The target is the cell wall hydrolase CwlJ from Bacillus subtilis.

Target sequence: MAVVRATSADVDLMARLLRAEAEGEGKQGMLLVGNVGINRLRANCSDFKGLRTIRQMIYQPHAFEAVTHGYFYQRARDSERALARRSINGERRWPAKFSLWYFRPQGDCPAQWYNQPFVARFKSHCFYQPTAETCENVYNTF

Starting minibinder sequence: MGDDFGAMSLDQIEARYNEVEEQADDPLTAGELRRSIRTVERMIRAVRARIEASRGRARTEAQEAEREQAIRFLANLREFAAELRARQ

In silico complex, binder last:
Amino acid sequence: MAVVRATSADVDLMARLLRAEAEGEGKQGMLLVGNVGINRLRANCSDFKGLRTIRQMIYQPHAFEAVTHGYFYQRARDSERALARRSINGERRWPAKFSLWYFRPQGDCPAQWYNQPFVARFKSHCFYQPTAETCENVYNTF
Amino acid sequence: MGDDFGAMSLDQIEARYNEVEEQADDPLTAGELRRSIRTVERMIRAVRARIEASRGRARTEAQEAEREQAIRFLANLREFAAELRARQ
């Protein structure tokens, strides 16, 4: 059952995001990106306050570099659509369970992202979750 | 036999955990499920022992961050073990 409102077009848009952001990180990597995106939408705090739709979450300025490149606008596969549906249904995975940020460094993962704690690395991506001061709500949206 | 998690780094245990979680995406036989539960329980023991071994010691900023990472990962391992046990 979906944990956020989603049309079939939203599922497609999400699938294109997962592919463009993380197809090189495999099924698990794409699920982690989806988890972060859904966390941002549901937690509705910090930099993500006011997000109400999947489309707004994906197109939020500076949120995902992928939306600025042509690859994002190509059709996603059925397999990526299935992963998008799992994320929209609220599936959560370590290290993205409570993460609001990730990025791909050139080297080691920094210990903090704007003073937000590092969770763990998955392949090329470093994941960060908020302090309670920044966003306690992400920890209450199980 | 299985991996010796006590001899592995935290990152290596996490990598092995990701493999177990991915395998559990698909239906498991009863034998596979039991083996997965046992593997996660061994990870729990190893991560908990690491956290305990650092108790009460002066720690650098990096060591404190690693200890916090281990604590968060331990909570995740316990949730996953509970999920697997519920499938039995």

All structures and binding effects described here, however plausible, are computed predictions rather than measurements.

The first mutant of the binder, Glu21Gln+Asn76Asp, is predicted to be strongly favorable for binding. In helix 3, Asp76 stays against target Trp94 and turns a hydrogen bond with target Lys97 into a salt bridge. In helix 1, Gln21 loses the glutamate's hydrogen bond to target Gln28 and only grazes the surface. Either the new charge pair or the removal of charge at position 21 could be responsible. Both substitutions are carried forward into the parent, the best design so far.

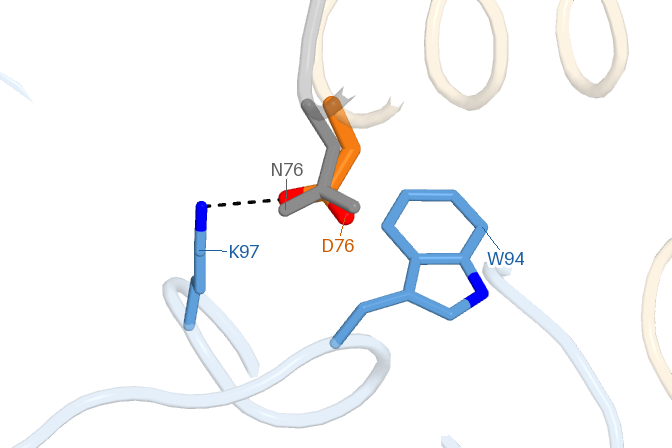
Asn76Asp beside target Trp94 and Lys97, with the old side chain in gray, the new one in orange and target residues in blue. Each close-up shows one of several predicted models, with close polar atoms joined by dashes; the text goes by what most predictions agree on, which may be fewer bonds.

The parent is changed by Gln21Glu+Gln69Arg+Ala82Glu, and predicted binding is impaired. Glu21 recovers its hydrogen bond to target Gln28. In helix 3, Arg69 retains contact with target Phe118 and adds a hydrogen bond to the backbone of target Val119, while Glu82 makes no lasting contact. Binder Arg72 slips off target Trp94, which may offset these gains, although no single substitution can be blamed. The parent is kept.

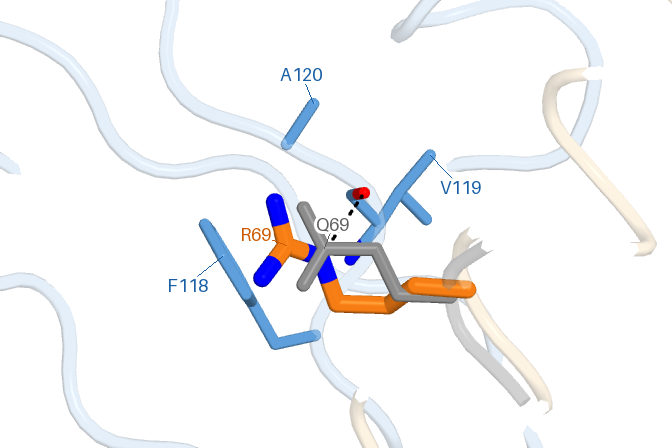
Gln69Arg with target Phe118, Val119 and Ala120.

For Met8Arg+Asn18Ala+Met43Ile, the prediction is essentially no change in binding. Binder positions 8, in a loop, and 43, in helix 2, have no steady target contact before or after. Ala18 in helix 1 rests on target Phe122 as the asparagine does, and its backbone hydrogen-bonds to target Gln28. A small side chain appears sufficient for this contact, but the substitutions are not retained.

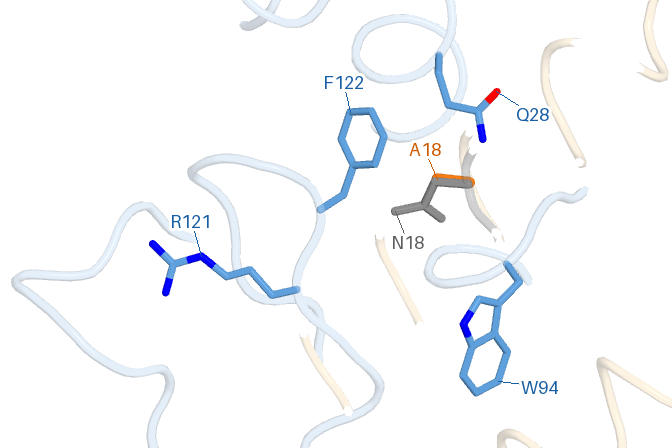
Asn18Ala with target Gln28, Trp94, Arg121 and Phe122.

With Glu22Ser+Gln69Met, the modelled strength of the interaction is undisturbed. Binder position 22 in helix 1 only skims the target with either side chain. Met69 leaves target Phe118 for target Trp94, Val119 and Gln129, while binder Arg72 loses its hydrogen bond to the Phe118 backbone. The new packing may roughly balance what is lost, and the parent stands.

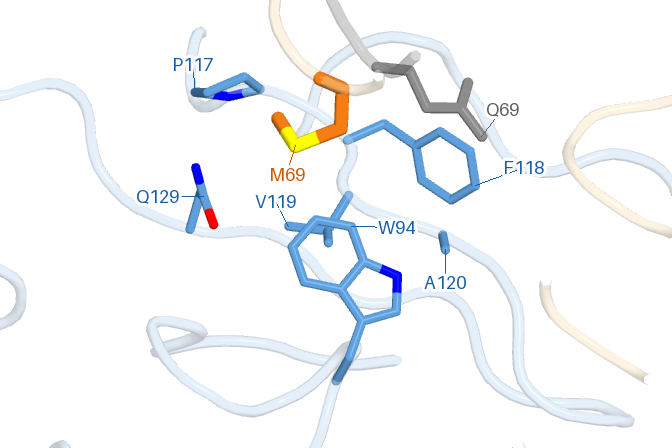
Gln69Met among target Trp94, Phe118, Val119 and Gln129.

For the Asn18Ser+Gln21Arg+Gln69Arg mutant, the predicted strength of binding shrinks sharply. No reliable bound arrangement emerges, so there are no new contacts to interpret. In the parent, binder Asn18 lies on target Phe122 and binder Gln21 is near target Arg93. Repulsion between the latter and Arg21 is one possible cause, though it is not tested alone.

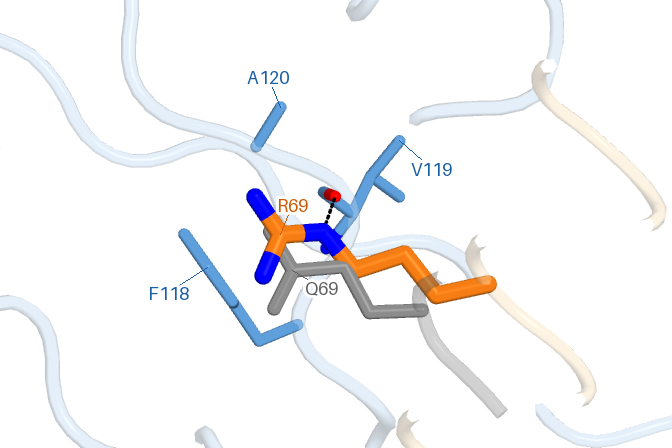
Gln69Arg shown with target Phe118, Val119 and Ala120.

Phe73Leu+Asp76Ile is predicted to be strongly unfavorable for binding, and this mutant also cannot be placed on the target with any certainty. In the parent, both helix 3 residues lie against target Trp94, and Asp76 pairs with target Lys97. The substitutions remove an aromatic ring and a polar partner for the lysine together, and either loss could matter.

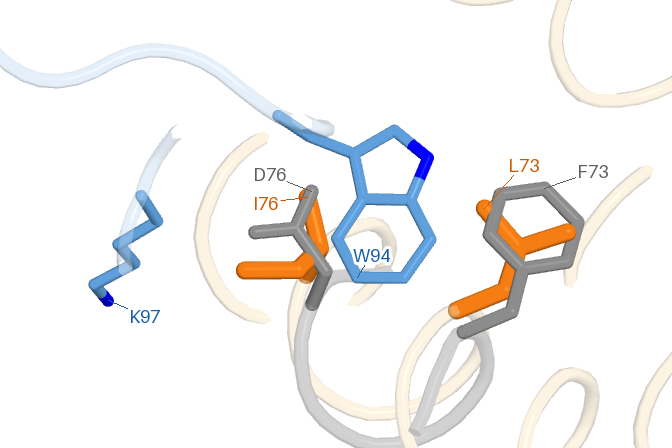
Phe73Leu and Asp76Ile with target Trp94 and Lys97.

The binder is changed by Tyr17Leu, and a large impairment of predicted binding follows. Like the tyrosine, this helix 1 leucine touches target Trp94. However, binder Arg72 loses contact with that tryptophan, and binder Asp76 loses its salt bridge to target Lys97. The larger, flat tyrosine plausibly helps to seat the neighboring helix on the target in a way that leucine cannot.

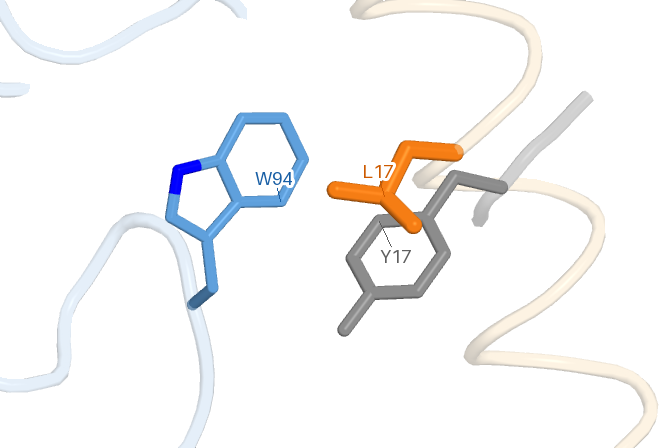
Tyr17Leu beside target Trp94.

For Glu14Ala+Gln69Trp+Asp76Leu, the expectation is worse binding. The binder adopts a different pose: Ala14 touches target Trp94, position 69 moves from target Phe118 to Arg92 and Lys97, and Leu76 meets target Glu91. The salt bridge from position 76 is gone, and the added hydrophobic surface apparently does not make up for the original arrangement.

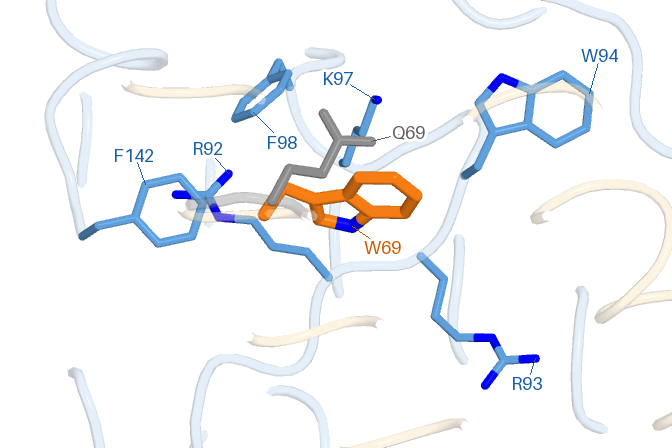
Gln69Trp near target Arg92, Trp94 and Lys97, with the parent superimposed on the mutant's pose.

Due to Glu14Tyr, the modelled interaction is undermined. The helix 1 glutamate only brushes the target, whereas tyrosine settles against target Trp94 and Ala120. At the same time, binder Arg72 loses both its packing on Trp94 and its hydrogen bond to the target Phe118 backbone. The bulky ring may gain its contacts at the expense of more useful ones.

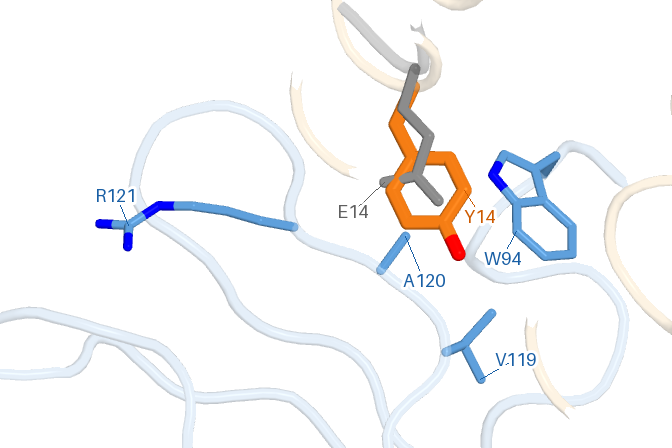
Glu14Tyr with target Trp94, Val119, Ala120 and Arg121.

For the Asp76Tyr mutant, computed binding strength falls steeply. Tyr76 touches target Trp94, Lys97 and Phe98 and hydrogen-bonds to target Gln129, but cannot form the salt bridge. Losses extend to helix 1, where binder Asn18 leaves target Phe122 and binder Asp25 loses its pairing with target Arg86. This suggests that a large ring at position 76 disturbs the fit across the interface.

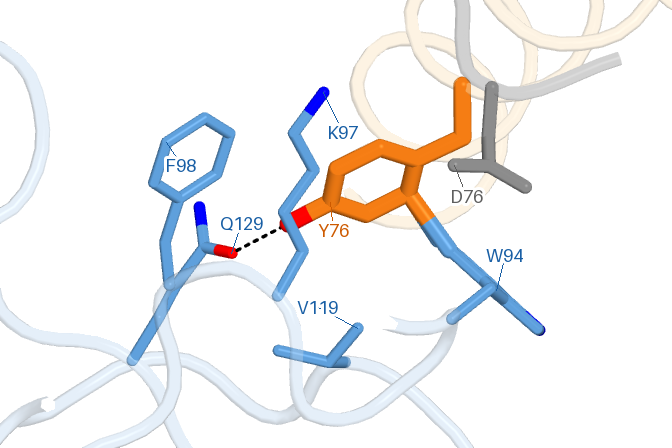
Asp76Tyr among target Trp94, Lys97, Phe98 and Gln129.

Gln21Ser+Arg72Val is predicted to be highly unfavorable for binding, and yields no dependable model of the complex. In the parent, Gln21 makes only glancing contacts, whereas Arg72 in helix 3 lies on target Trp94 and bonds to the target Phe118 backbone. A short, branched valine side chain cannot supply that bond, making it the likelier culprit, although the two effects are not separated.

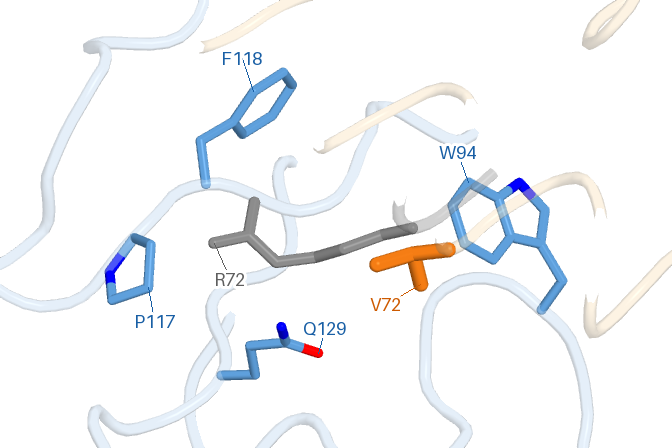
Arg72Val with target Trp94, Pro117, Phe118 and Gln129.

The binder is changed by Gln69Met alone, and a slight impairment of binding is predicted. Methionine again trades target Phe118 for target Trp94, Val119 and Gln129. Binder Tyr17 loses contact with Trp94, and binder Arg72 loses its backbone partner at Phe118. Together with the earlier methionine mutant, this suggests that nonpolar packing here redistributes contacts without net benefit.

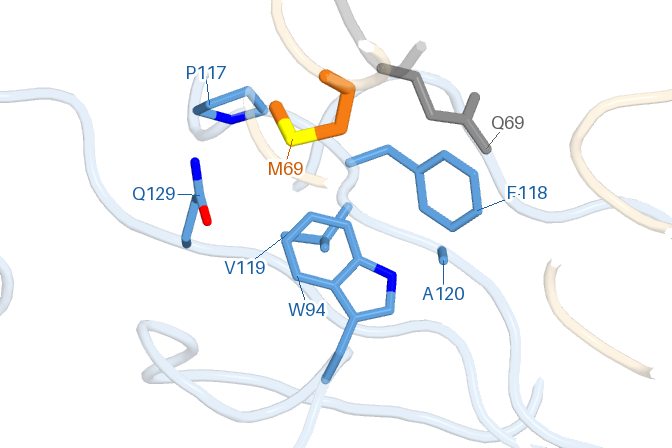
Gln69Met beside target Trp94, Phe118, Val119 and Gln129.

For Glu22Ser+Arg72Ser+Asp76Glu, the prediction is much worse binding. The binder shifts to another pose, with Ser22 close to target Phe122 and Lys123, and Ser72 on target Glu91. Glu76 pairs with target Lys27 and Arg86 instead of Lys97. Salt bridges in this new location appear to be a poor replacement for the hold of positions 72 and 76 on target Trp94.

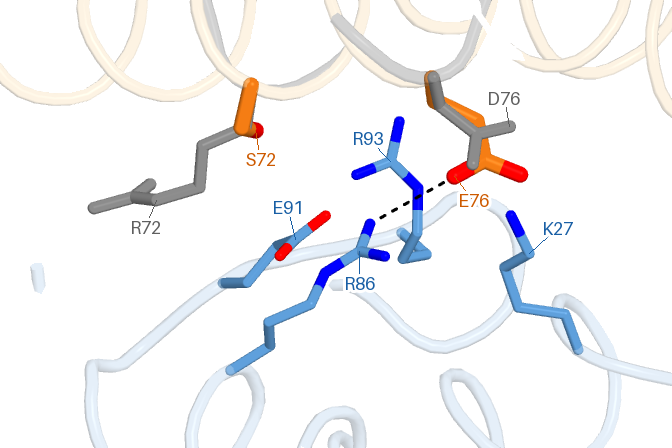
Arg72Ser and Asp76Glu near target Lys27, Arg86, Glu91 and Arg93, with the parent superimposed on the mutant's pose.

Due to Gln69Arg alone, the predicted interaction is slightly reinforced. Arginine preserves the glutamine's contact with target Phe118 and adds a hydrogen bond to the target Val119 backbone, probably helped by its greater reach. The earlier losses in mutants containing Arg69 therefore seem to arise from the accompanying substitutions. This mutant becomes the parent.

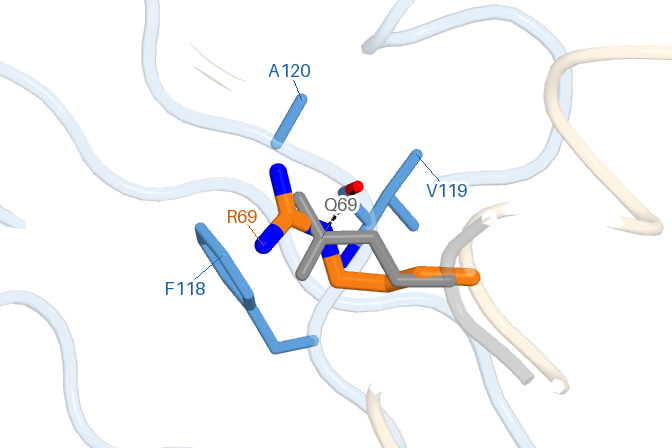
Gln69Arg beside target Phe118, Val119 and Ala120.

For the Asp76Ala mutant, the expected strength of binding shrinks. Alanine still touches target Trp94 but offers no polar group to target Lys97, and binder Arg72 also comes away from the tryptophan. Since both alanine and tyrosine fare poorly as single substitutions, position 76 appears to need a side chain that is both compact and able to engage the lysine.

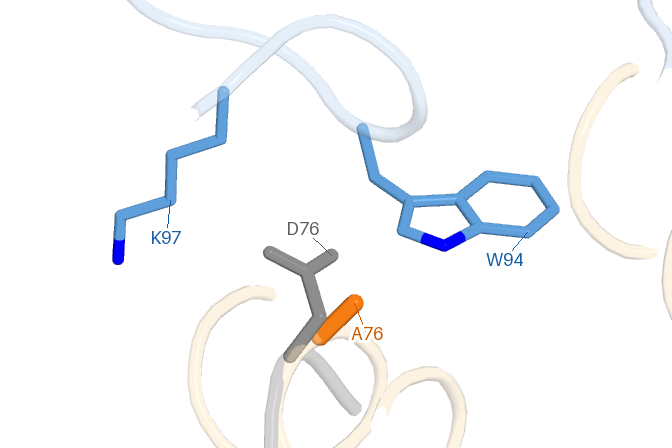
Asp76Ala with target Trp94 and Lys97.

Glu22Gln+Arg72Gln is computed to be strongly unfavorable for binding. Gln22 makes firmer contact with target Gln28 than the glutamate does. Gln72 remains on target Trp94 but hydrogen-bonds to target Gln129 in place of the Phe118 backbone. Elsewhere, binder Asp25 loses its salt bridge to target Lys27, while binder Glu79 gains one to target Arg92. The lost interactions seem to outweigh their replacements.

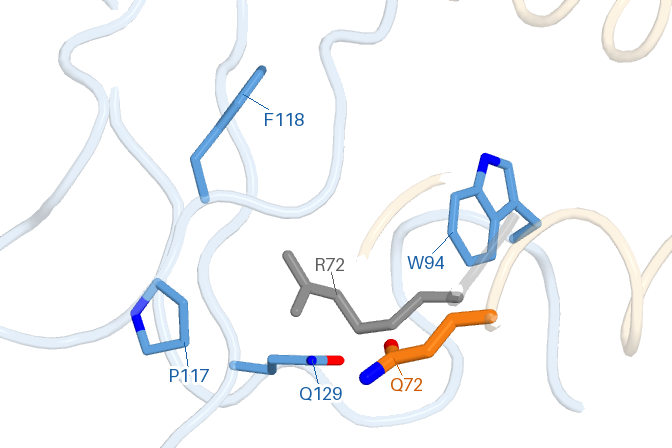
Arg72Gln with target Trp94, Pro117, Phe118 and Gln129.

The binder is changed by Arg72Asn, and what follows is impaired binding in the model. Asparagine keeps contact with target Trp94 but does not bond to the target Phe118 backbone. This single substitution supports the inference that arginine's length matters, letting it lie along the tryptophan and still deliver a hydrogen bond beyond it.

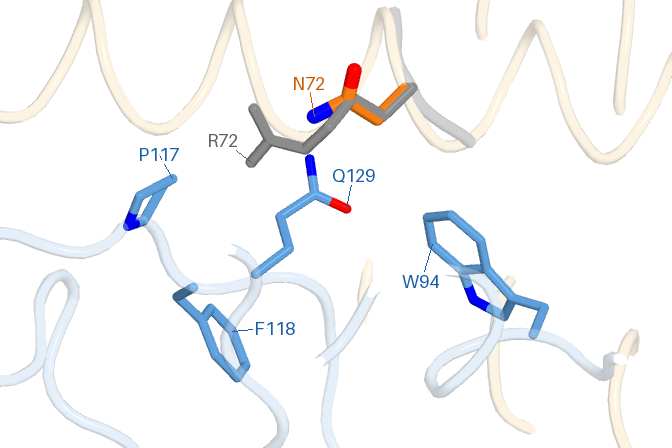
Arg72Asn beside target Trp94, Pro117, Phe118 and Gln129.

For Glu22Gln+Arg72Tyr, predicted binding is probably worse. Gln22 again rests against target Gln28, and Tyr72 joins the target aromatics Trp94, Phe98 and Tyr139. This ring packing may partly compensate for the missing hydrogen bond to target Phe118, but the result is uncertain and the parent is kept.

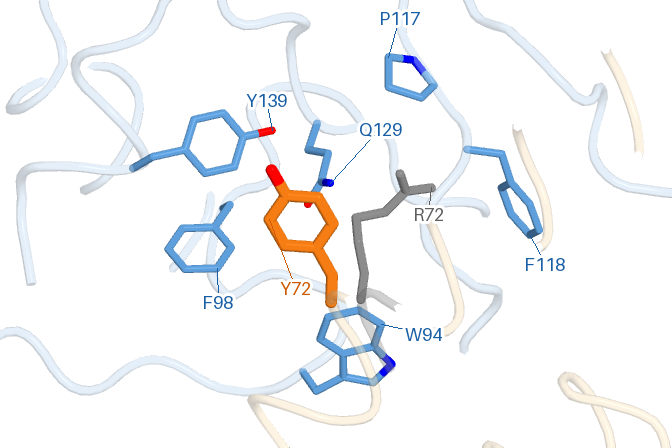
Arg72Tyr among target Trp94, Phe98, Phe118 and Tyr139.

Due to Glu14Asn+Ser36Asn+Asp76Asn, the predicted interaction is reinforced. Where Glu14 only skims the surface, Asn14 hydrogen-bonds to target Trp94 and the target Arg121 backbone. Binder Asn18 and Gln21 also gain hydrogen bonds, to the backbones of target Arg121 and Trp94, respectively. Position 36 in helix 2 remains without steady contact, and Asn76 restores the starting hydrogen bond to target Lys97, suggesting that a charge there is not essential. The helix 1 network is a plausible source of the gain, though Glu14Asn is not isolated. All three substitutions are carried forward.

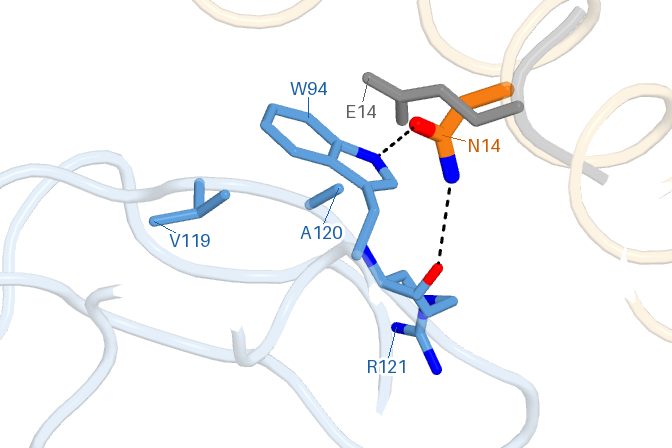
Glu14Asn with target Trp94, Val119, Ala120 and Arg121.

This last mutant is the best design overall and is predicted to bind far better than the starting minibinder. It differs from the start by Glu14Asn+Glu21Gln+Ser36Asn+Gln69Arg, position 76 having returned to asparagine.

Final sequence: MGDDFGAMSLDQINARYNEVQEQADDPLTAGELRRNIRTVERMIRAVRARIEASRGRARTEAQEAERERAIRFLANLREFAAELRARQ

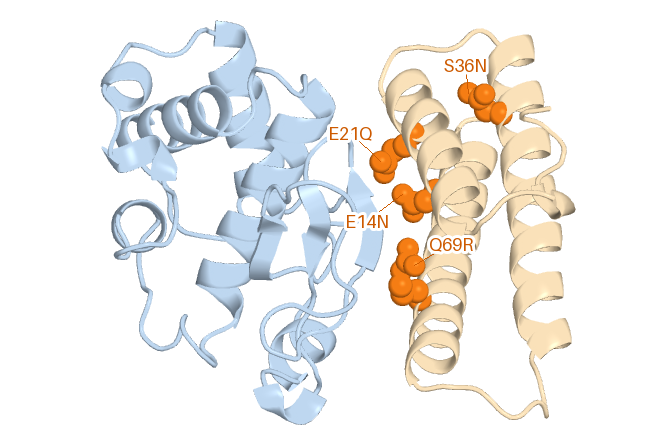
The final complex, with the target in pale blue, the binder in pale orange and side chains that differ from the start as orange spheres.

The predictions favor a binder that surrounds target Trp94 from helices 1 and 3 and hydrogen-bonds to the nearby target backbone. Binder Tyr17, Arg72, Phe73 and Asn76 supply the packing. Tyrosine is preferred over leucine at position 17, and arginine over every replacement tried at 72, while the case for an aromatic at 73 rests on a double mutant. Long hydrogen-bond donors at 69 and 72 reach the backbones of target Val119 and Phe118, and neutral amides at 14, 18 and 21 engage target Arg121 and Trp94. Position 76 is best served by a short polar partner for target Lys97, either asparagine or aspartate. Around this core, binder Asp25, Asp26 and Glu79 meet the basic target residues Lys27, Arg86, Arg92, Arg93 and Lys97, although these acids are not tested by substitution.

The predictions disfavor bulky rings at binder positions 14 and 76, nonpolar side chains at 76 and shorter side chains at 72. Added contacts tend not to help when they displace those already made with target Trp94, Lys97 and the Phe118 backbone.